# Reshaping a nanobody against a Mn/Zn transporter ATPase

The starting design was a 123-residue nanobody modelled with all three CDRs against the ATPase component of a Mn/Zn ABC-type transporter from Petrotogaceae.

Target: MKKEKVISVNNLNYSVEDNEILKFITFDIYKKDFVGIIGPNGAGKSTLIKILIGEIENYQGKVEINGKIGYVPQKDEFDRTFPIKAYEVVLMGMYKSVGLLKRYKKSDIEKVRETMKKLNIEYLFDRNVGKLSGGEYQKVSLARALVSDPDILILDEPEAGVDKKGQNMIYDILERLNDELGLTIILVSHDISMVVKKTNKVMCLNRTLHCHKNAIDVTADDLKNIYAEEMEILVHINQPLKVVSKND

Starting nanobody: QVQLVESGGGLVQAGGSLRLSCAASGSNVDNMINGWYRQAPGKERELVAAITYLGTLVYADSVKGRFTISRDNAKNTVYLQMNSLKPEDTAVYYCNFNLLLLIKNRFYYYAYWGKGTPVTVSS

Predicted complex (target, then binder):
């Protein structure tokens, strides 16, 4: 079976008031790819995501998306003190607005429960969102993105505001979703070691696309080209990026 | 434009009851999260009771069993029945409606507040 393109970007350019945010971006993403997007702050990573999810439409070039997108944003987009239950947040992923929630089916609620069960958060079903830990909320947000059975999952820095144990759980879930369910995943992350270890493709973004290659082929030079003044010490530059596992 | 008008506040002795009303115009009460908040002098505004998107009731622990939130869709009005009032329930009570939309994978948030109705519970 030939690989199916799910995202095709050709000569994408985007500027705001003469500030060039993205230039000459061209890439394809195929079904079941697990792509990590890395780059410094201000590299255009969030802008690229906003274009892919349809939030930004006034760009030049062509962007073609074949499939339903589930999106996990970097931070809360609403006040978590709102009197809303975790299951209601997840259910919103099946509908466009609060008004549509009143026309839900019982099967929709069961779908929400099943999705939360797969992420080991069913115990949060009736929990007020304001009482969730950062890691618990991230799993609820992930469940919301998954409940509509998307073809493509896009995550913007899911590690932010989550302790290391919670981060590792999220990364393991994403790897399982990709490996076992064949979900196409695009991950924006500042955790370079995790990206190289868990993803199969890496995109090095800093206004332009400096690399787009298999994760095993990423070099220290690729990182220097986009992180020059922000580069931390990397070990064993004569191999694909080698990350010393703390737990081994 | 959504407008919220509270009524029913006032002075009451401890152990007494009050019923607060919030009449809404410009939107239906059942299209939004309906809530009552309160703020005592020198304290932060706190949630008292709410009706979620799907009609689930939420209460602060301090009022559970004593207060009841309800709504009347035909009158476009939300109520807070306050029984067994205590001096620590003294506060300005605010009606609050929230509209939360998910459009193209982004949340849009709108909040509407009443001007508040004072409640004083004397010992």
């Amino acid at each position: 079976m030939k690989k199916e393109k799910v995202i095709s970007v050709n000569n994408l350019n985007y500027s705001v008031e003469d500030n060039e945010i993205l230039k000459f971006i061209t890439f394809d993403i195929y079904k079941k790819d697990f792509v990590g997007i890395i780059g410094p702050n201000g590299a255009g990573k969030s802008t690229l995501i906003k274009i892919l999810i349809g939030e930004i439409e006034n760009y030049q070039g062509k962007v073609e998306i074949n499939g339903k997108i589930g999106y996990v944003p970097q931070k809360d987009e609403f006040d978590r003190t709102f009197p809303i239950k975790a299951y209601e947040v997840v259910l919103m992923g099946m509908y466009k607005s609060v008004g549509l929630l009143k026309r839900y089916k019982k099967s929709d609620i069961e779908k929400v429960r099943e999705t939360m069960k797969k992420l080991n958060i069913e115990y949060l079903f009736d929990r007020n969102v304001g009482k969730l830990s950062g890691g618990e909320y991230q799993k609820v947000s992930l469940a919301r993105a998954l409940v509509s059975d998307p073809d493509i999952l896009i995550l913007d820095e899911p590690e932010a505001g989550v302790d290391k144990k919670g981060q590792n759980m999220i990364y393991d879930i994403l790897e399982r979703l990709n490996d076992e369910l064949g979900l196409t995943i695009i991950l924006v992350s500042h955790d370079i070691s995790m990206v190289v270890k868990k993803t199969n493709k890496v995109m090095c973004l800093n206004r332009t696309l400096h690399c787009h290659k298999n994760a095993i082929d990423v070099t220290a030079d690729d990182l220097k080209n986009i992180y020059a003044e922000e580069m931390e010490i990397l070990v064993h530059i004569n191999q694909p990026l080698k990350v010393v596992s703390k737990n081994d | 434009q959504v407008q919220l008008v509270e009524s029913g506040g006032g002075l009451v002795q401890a152990g007494g009851s009050l019923r607060l009303s919030c009449a809404a115009s410009g939107s239906n009460v059942d299209n939004m999260i309906n809530g009552w908040y309160r703020q005592a002098p020198g304290k932060e505004r706190e949630l008292v009771a709410a009706i979620t998107y799907l009609g689930t009731l939420v209460y602060a622990d301090s009022v559970k069993g004593r207060f009841t939130i309800s709504r009347d869709n035909a009158k476009n009005t939300v109520y807070l029945q306050m029984n067994s009032l205590k001096p620590e329930d003294t506060a300005v009570y605010y009606c609050n409606f929230n509209l939360l939309l998910l459009i193209k994978n982004r949340f849009y948030y709108y909040a509407y507040w009443g001007k508040g109705t004072p409640v004083t519970v004397s010992s």

CDR2 lay along the target's P83 to E88 stretch, with binder T52 hydrogen bonding to E88. CDR3 brought hydrophobic side chains to target F78, F82 and M92, and positive charges to target E55 and E57. CDR1 reached target P83 and K102. Numbering is sequential along each chain and follows no antibody scheme.

All structures and binding effects here were computed, and none was measured in an experiment.

## 1. F107L

F107L was computed to be favorable relative to the start and was carried forward. The CDR3 phenylalanine had rested against target E77, F78, M92 and R144, and leucine kept all but E77. Binder L100 also drew away from target F78, and binder R106 lost its packing against target E55. A smaller hydrophobic group may have fitted more easily, though lost contacts alone did not explain the gain.

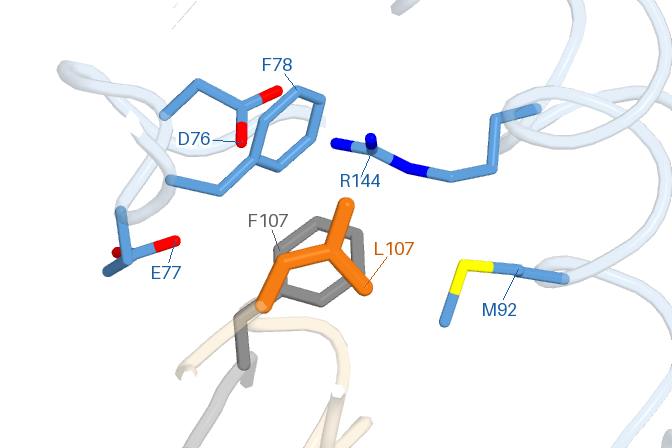
F107L, with the old side chain in gray, the new one in orange, and target D76, E77, F78, M92 and R144 in blue. Dashes in these pictures mark polar contacts in a single prediction; some don't hold up in repeat predictions, and the text doesn't count them.

## 2. L99Y

L99Y scored level with the best design so far, so leucine stayed. Neither side chain at this CDR3 position held a consistent contact with the target, which probably left the added ring and hydroxyl with little to contribute.

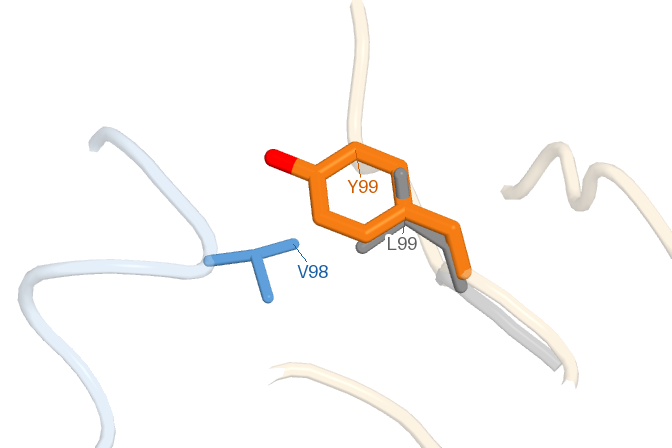
L99Y, shown with target V98.

## 3. Y109W

Y109W scored far below the best design so far and was dropped. The CDR3 tyrosine had leaned on target F82. With tryptophan, the complex could not be placed reliably, leaving no new contacts to interpret. The larger ring system may have been too bulky for the site.

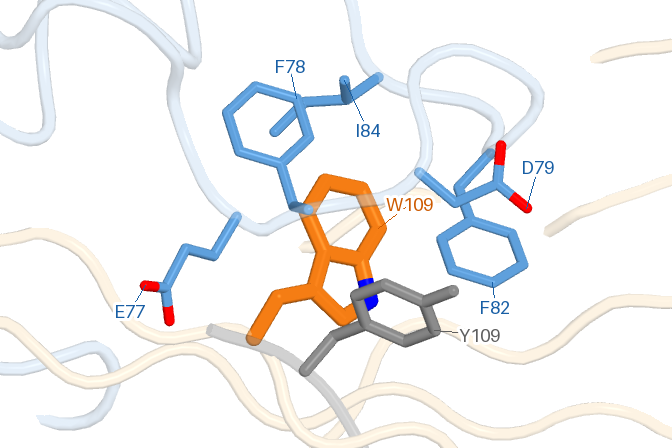
Y109W, shown with target E77, F78, D79, F82 and I84.

## 4. L101N

L101N made no appreciable difference to predicted binding and was not kept. Both leucine and asparagine at this CDR3 position only grazed target V98, so polarity seemed to matter little. Binder L54 lost contact with target Y87, and binder N105 with target Y71, at no evident cost.

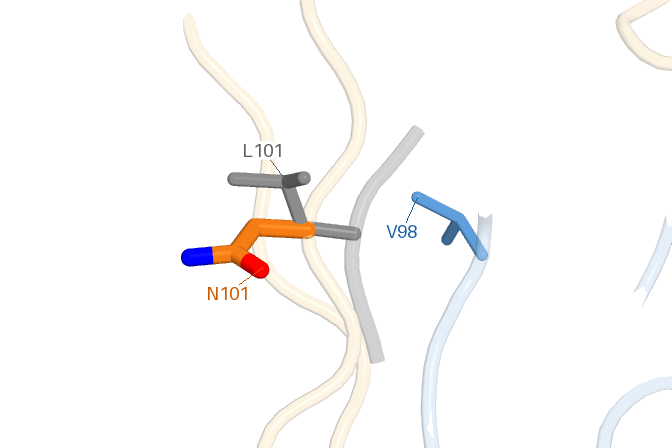
L101N beside target V98.

## 5. I33N

The I33N design was predicted to bind much more tightly and became the best design so far. Isoleucine in CDR1 had touched target F82 and P83, whereas asparagine touched only F82.

Several CDR2 contacts shifted too. Binder A50 met target F82, while binder Y53 settled against target I84 and hydrogen bonded to the backbone of target E88. In exchange, Y53 left target V98, and binder L54 and T56 lost hydrogen bonds to target E88 and Y87, respectively. Removing the branched isoleucine may have let CDR2 seat better, making the benefit largely indirect.

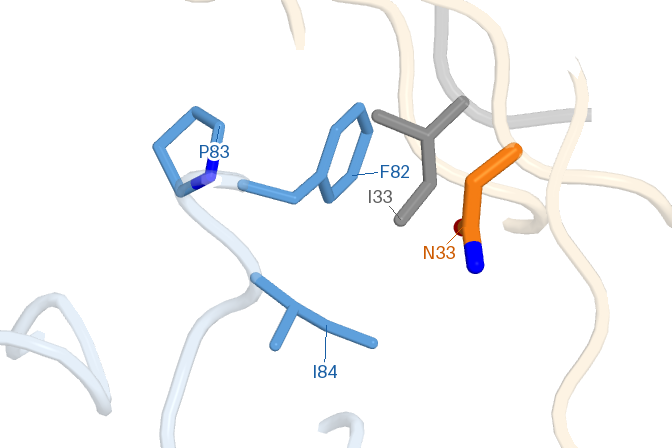
I33N beside target F82, P83 and I84.

## 6. N98R

N98R was computed to be unfavorable, and asparagine was retained. This CDR3 residue had only brushed target F82. Arginine lay against both F82 and D79 and formed a salt bridge with the latter, while binder L102 lost contact with target G93. The new ion pair may not have repaid the cost of desolvating and ordering a long, charged side chain.

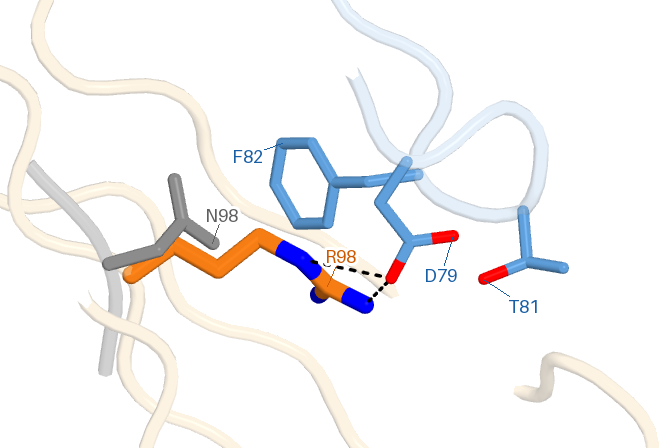
N98R beside target D79, T81 and F82.

## 7. N105G

N105G scored above the best design so far and joined F107L and I33N. The CDR3 asparagine had hydrogen bonded to the backbone of target I53, while glycine only skimmed target Y71, P73 and R144.

Nearby, binder L102 traded target G93 for M92 and R144. Binder K104 gave up its salt bridge to target E57 and came against target G54. Glycine takes little room and allows unusual backbone angles, so it plausibly helped the surrounding loop settle.

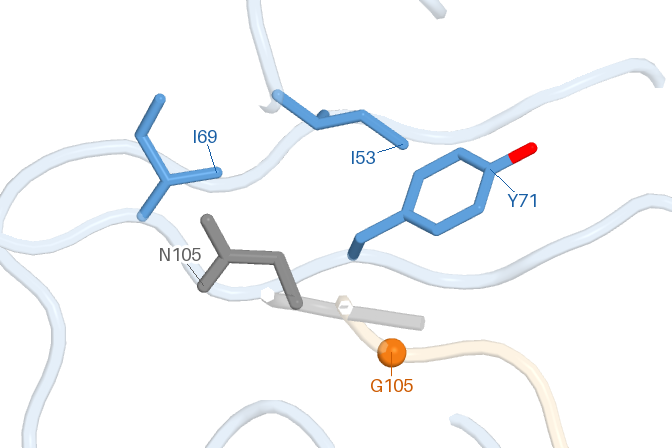
N105G, shown with target I53, I69 and Y71.

## 8. N98R with G105 present

On the glycine-containing loop, N98R was predicted to bind more weakly and was again discarded. Where asparagine had only a glancing contact with target F82, arginine rested on that ring, paired with target D79 and hydrogen bonded to target T81.

Binder Y37 switched its hydrogen bond to the T81 backbone, and binder Y53 gained target M92, but binder Y109 lost its packing against D79. In both backgrounds, an attractive-looking salt bridge came with a poorer result, which the contacts did not fully explain.

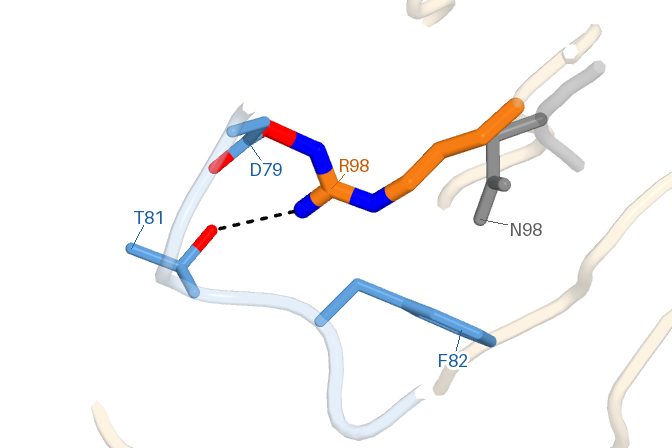
N98R in the G105 background, with target D79, T81 and F82.

## 9. Y53F

Y53F scored about the same as the best design so far, and tyrosine stayed. Phenylalanine in CDR2 kept the contacts with target I84 and E88 and added target M92 and L101, but lost the hydrogen bond to the E88 backbone. Extra nonpolar contact may have offset the missing hydroxyl.

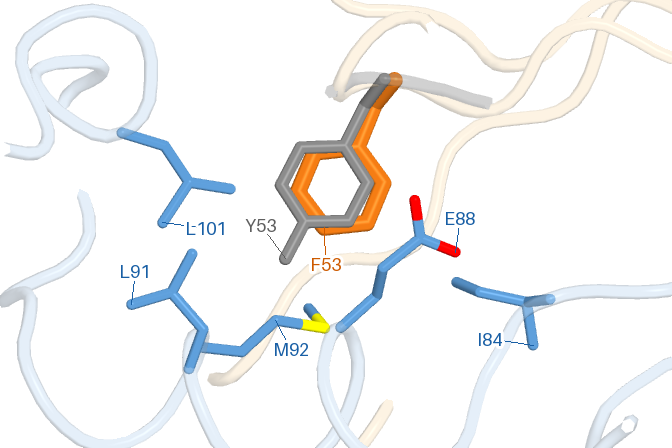
Y53F among target I84, E88, L91, M92 and L101.

## 10. Y109G

Y109G was computed to be roughly neutral and was not adopted. By now the tyrosine lay against target F78 and D79 and hydrogen bonded to D79. Glycine instead made a main-chain hydrogen bond with the backbone of target E77.

Binder Y53, N98 and L100 gained contacts with target M92, F82 and F78, respectively. Binder Y37 lost its hydrogen bond to target T81, and binder R106 its salt bridge to target E55. The interface apparently compensated for a missing ring more readily than it had accommodated tryptophan in the earlier background.

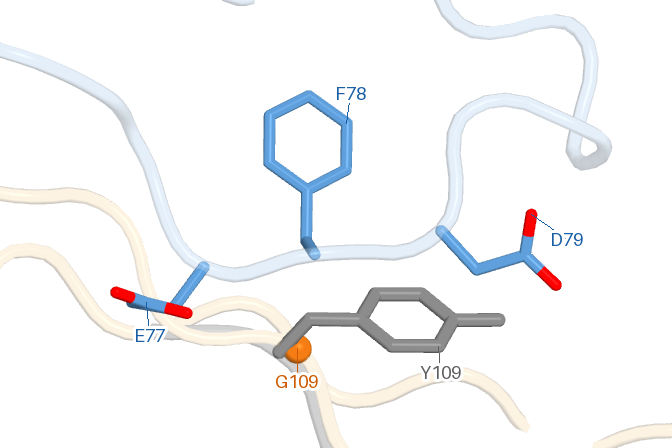
Y109G beside target E77, F78 and D79.

## 11. G105S

G105S scored below the best design so far, so glycine remained. Serine made firmer contact with target Y71 than glycine had, and binder K104 exchanged its packing against target G54 for a hydrogen bond to that residue's backbone. Since both serine and asparagine trailed glycine, the loop probably benefited from backbone freedom or from having no side chain here.

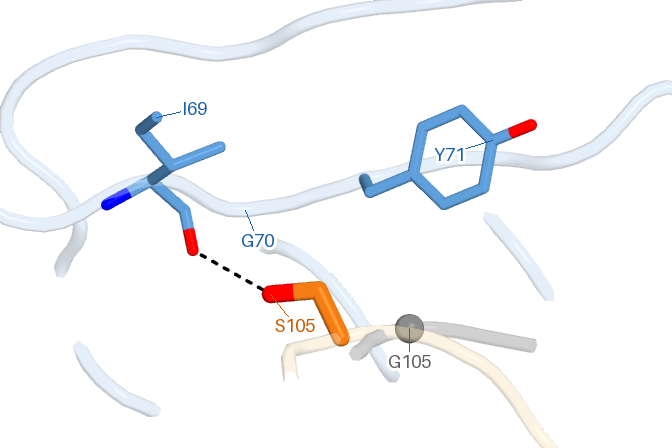
G105S beside target I69, G70 and Y71.

## 12. L100F

L100F left predicted binding essentially unchanged and was not carried forward. The CDR3 leucine had covered target I84 and M92, and phenylalanine reached target F78 as well. Binder Y53 gained M92 and binder N98 gained target F82, but binder L102 and L107 both lost M92. The larger ring seemed to redistribute hydrophobic contact without improving the fit.

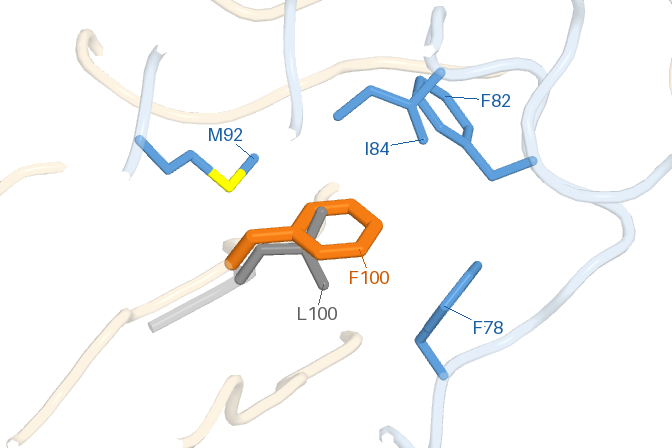
L100F among target F78, F82, I84 and M92.

## 13. N34L

N34L scored on a par with the best design so far, which kept its asparagine. Both residues at this CDR1 position made only marginal contact with target F82, so the more hydrophobic replacement probably had little target surface to bury.

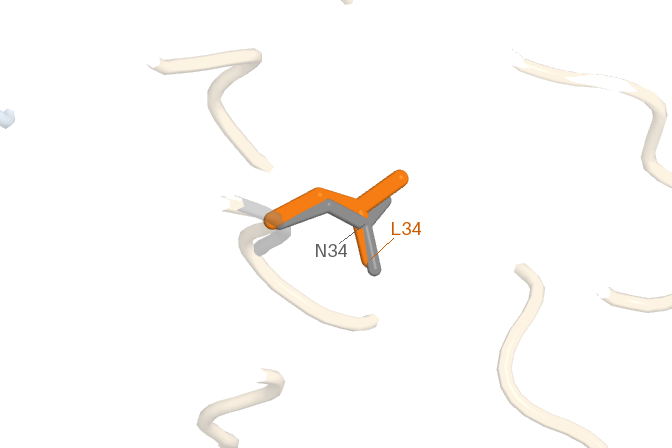
N34L, with no target residue close enough to be drawn.

## 14. Y53R

Y53R was computed to be strongly unfavorable and was rejected. The tyrosine's contacts with target I84 and E88 vanished, including its hydrogen bond, and arginine bonded to the backbone of target L100 instead. Neighboring binder L54 lost target Y87 and L91.

New contacts from binder N98 to target F82 and from binder L107 to the backbone of target E77 did not compensate, nor did binder Y37 shifting to the backbone of target T81. Because phenylalanine had been tolerated, the likely problem was putting a flexible, charged group in a site suited to an aromatic ring.

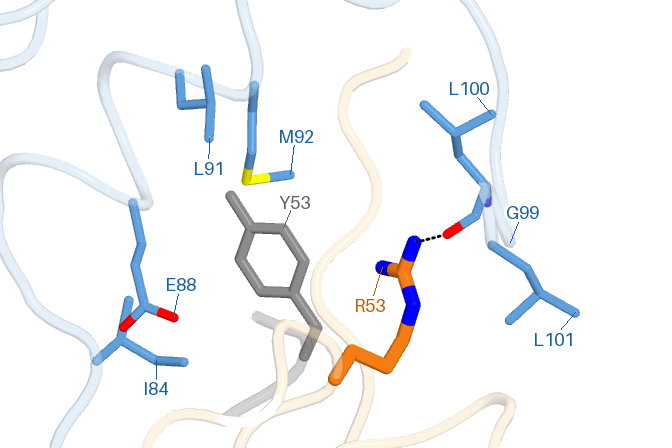
Y53R, shown with target I84, E88, L91, M92, G99, L100 and L101.

## The final design and what this target favors

The best design overall was I33N+N105G+F107L, predicted to bind much more tightly than the start, with a confidently modelled interface.

Final nanobody: QVQLVESGGGLVQAGGSLRLSCAASGSNVDNMNNGWYRQAPGKERELVAAITYLGTLVYADSVKGRFTISRDNAKNTVYLQMNSLKPEDTAVYYCNFNLLLLIKGRLYYYAYWGKGTPVTVSS

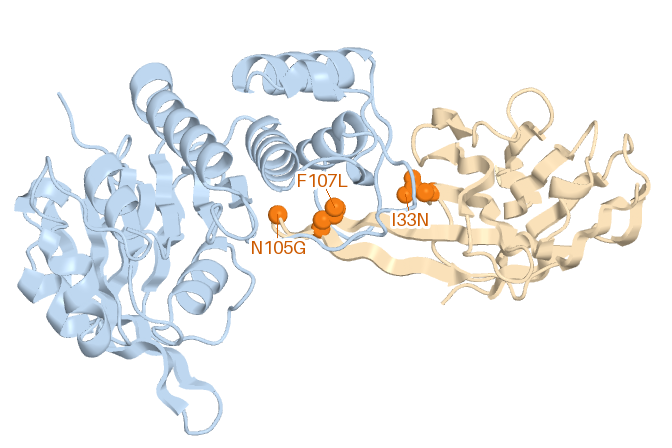
The final complex, with the target in pale blue, the binder in pale orange and the changes I33N+N105G+F107L as orange spheres.

The predictions favored hydrophobic coverage backed by polar contacts. In CDR2, A50 and V58 covered target P83, L54 lay against target Y87, L91 and Y104, and T52 and T56 hydrogen bonded to target E88. In CDR3, L100, L102 and L107 gathered around target M92, while R106 paired with target E55. Of these positions, only 100 and 107 were varied, so the others' roles rest on the modelled structure.

The preferred binder had an aromatic ring at 53, leucine or phenylalanine at 100, asparagine over isoleucine at 33, glycine at 105 and leucine over phenylalanine at 107. The replacements tried at peripheral positions 34, 99 and 101 made little difference. The predictions argued against arginine at 53 or 98, despite nearby acidic target residues, and against tryptophan at 109. Each retained replacement reduced side-chain volume, suggesting that this surface rewarded room for the loops to settle more than added contacts.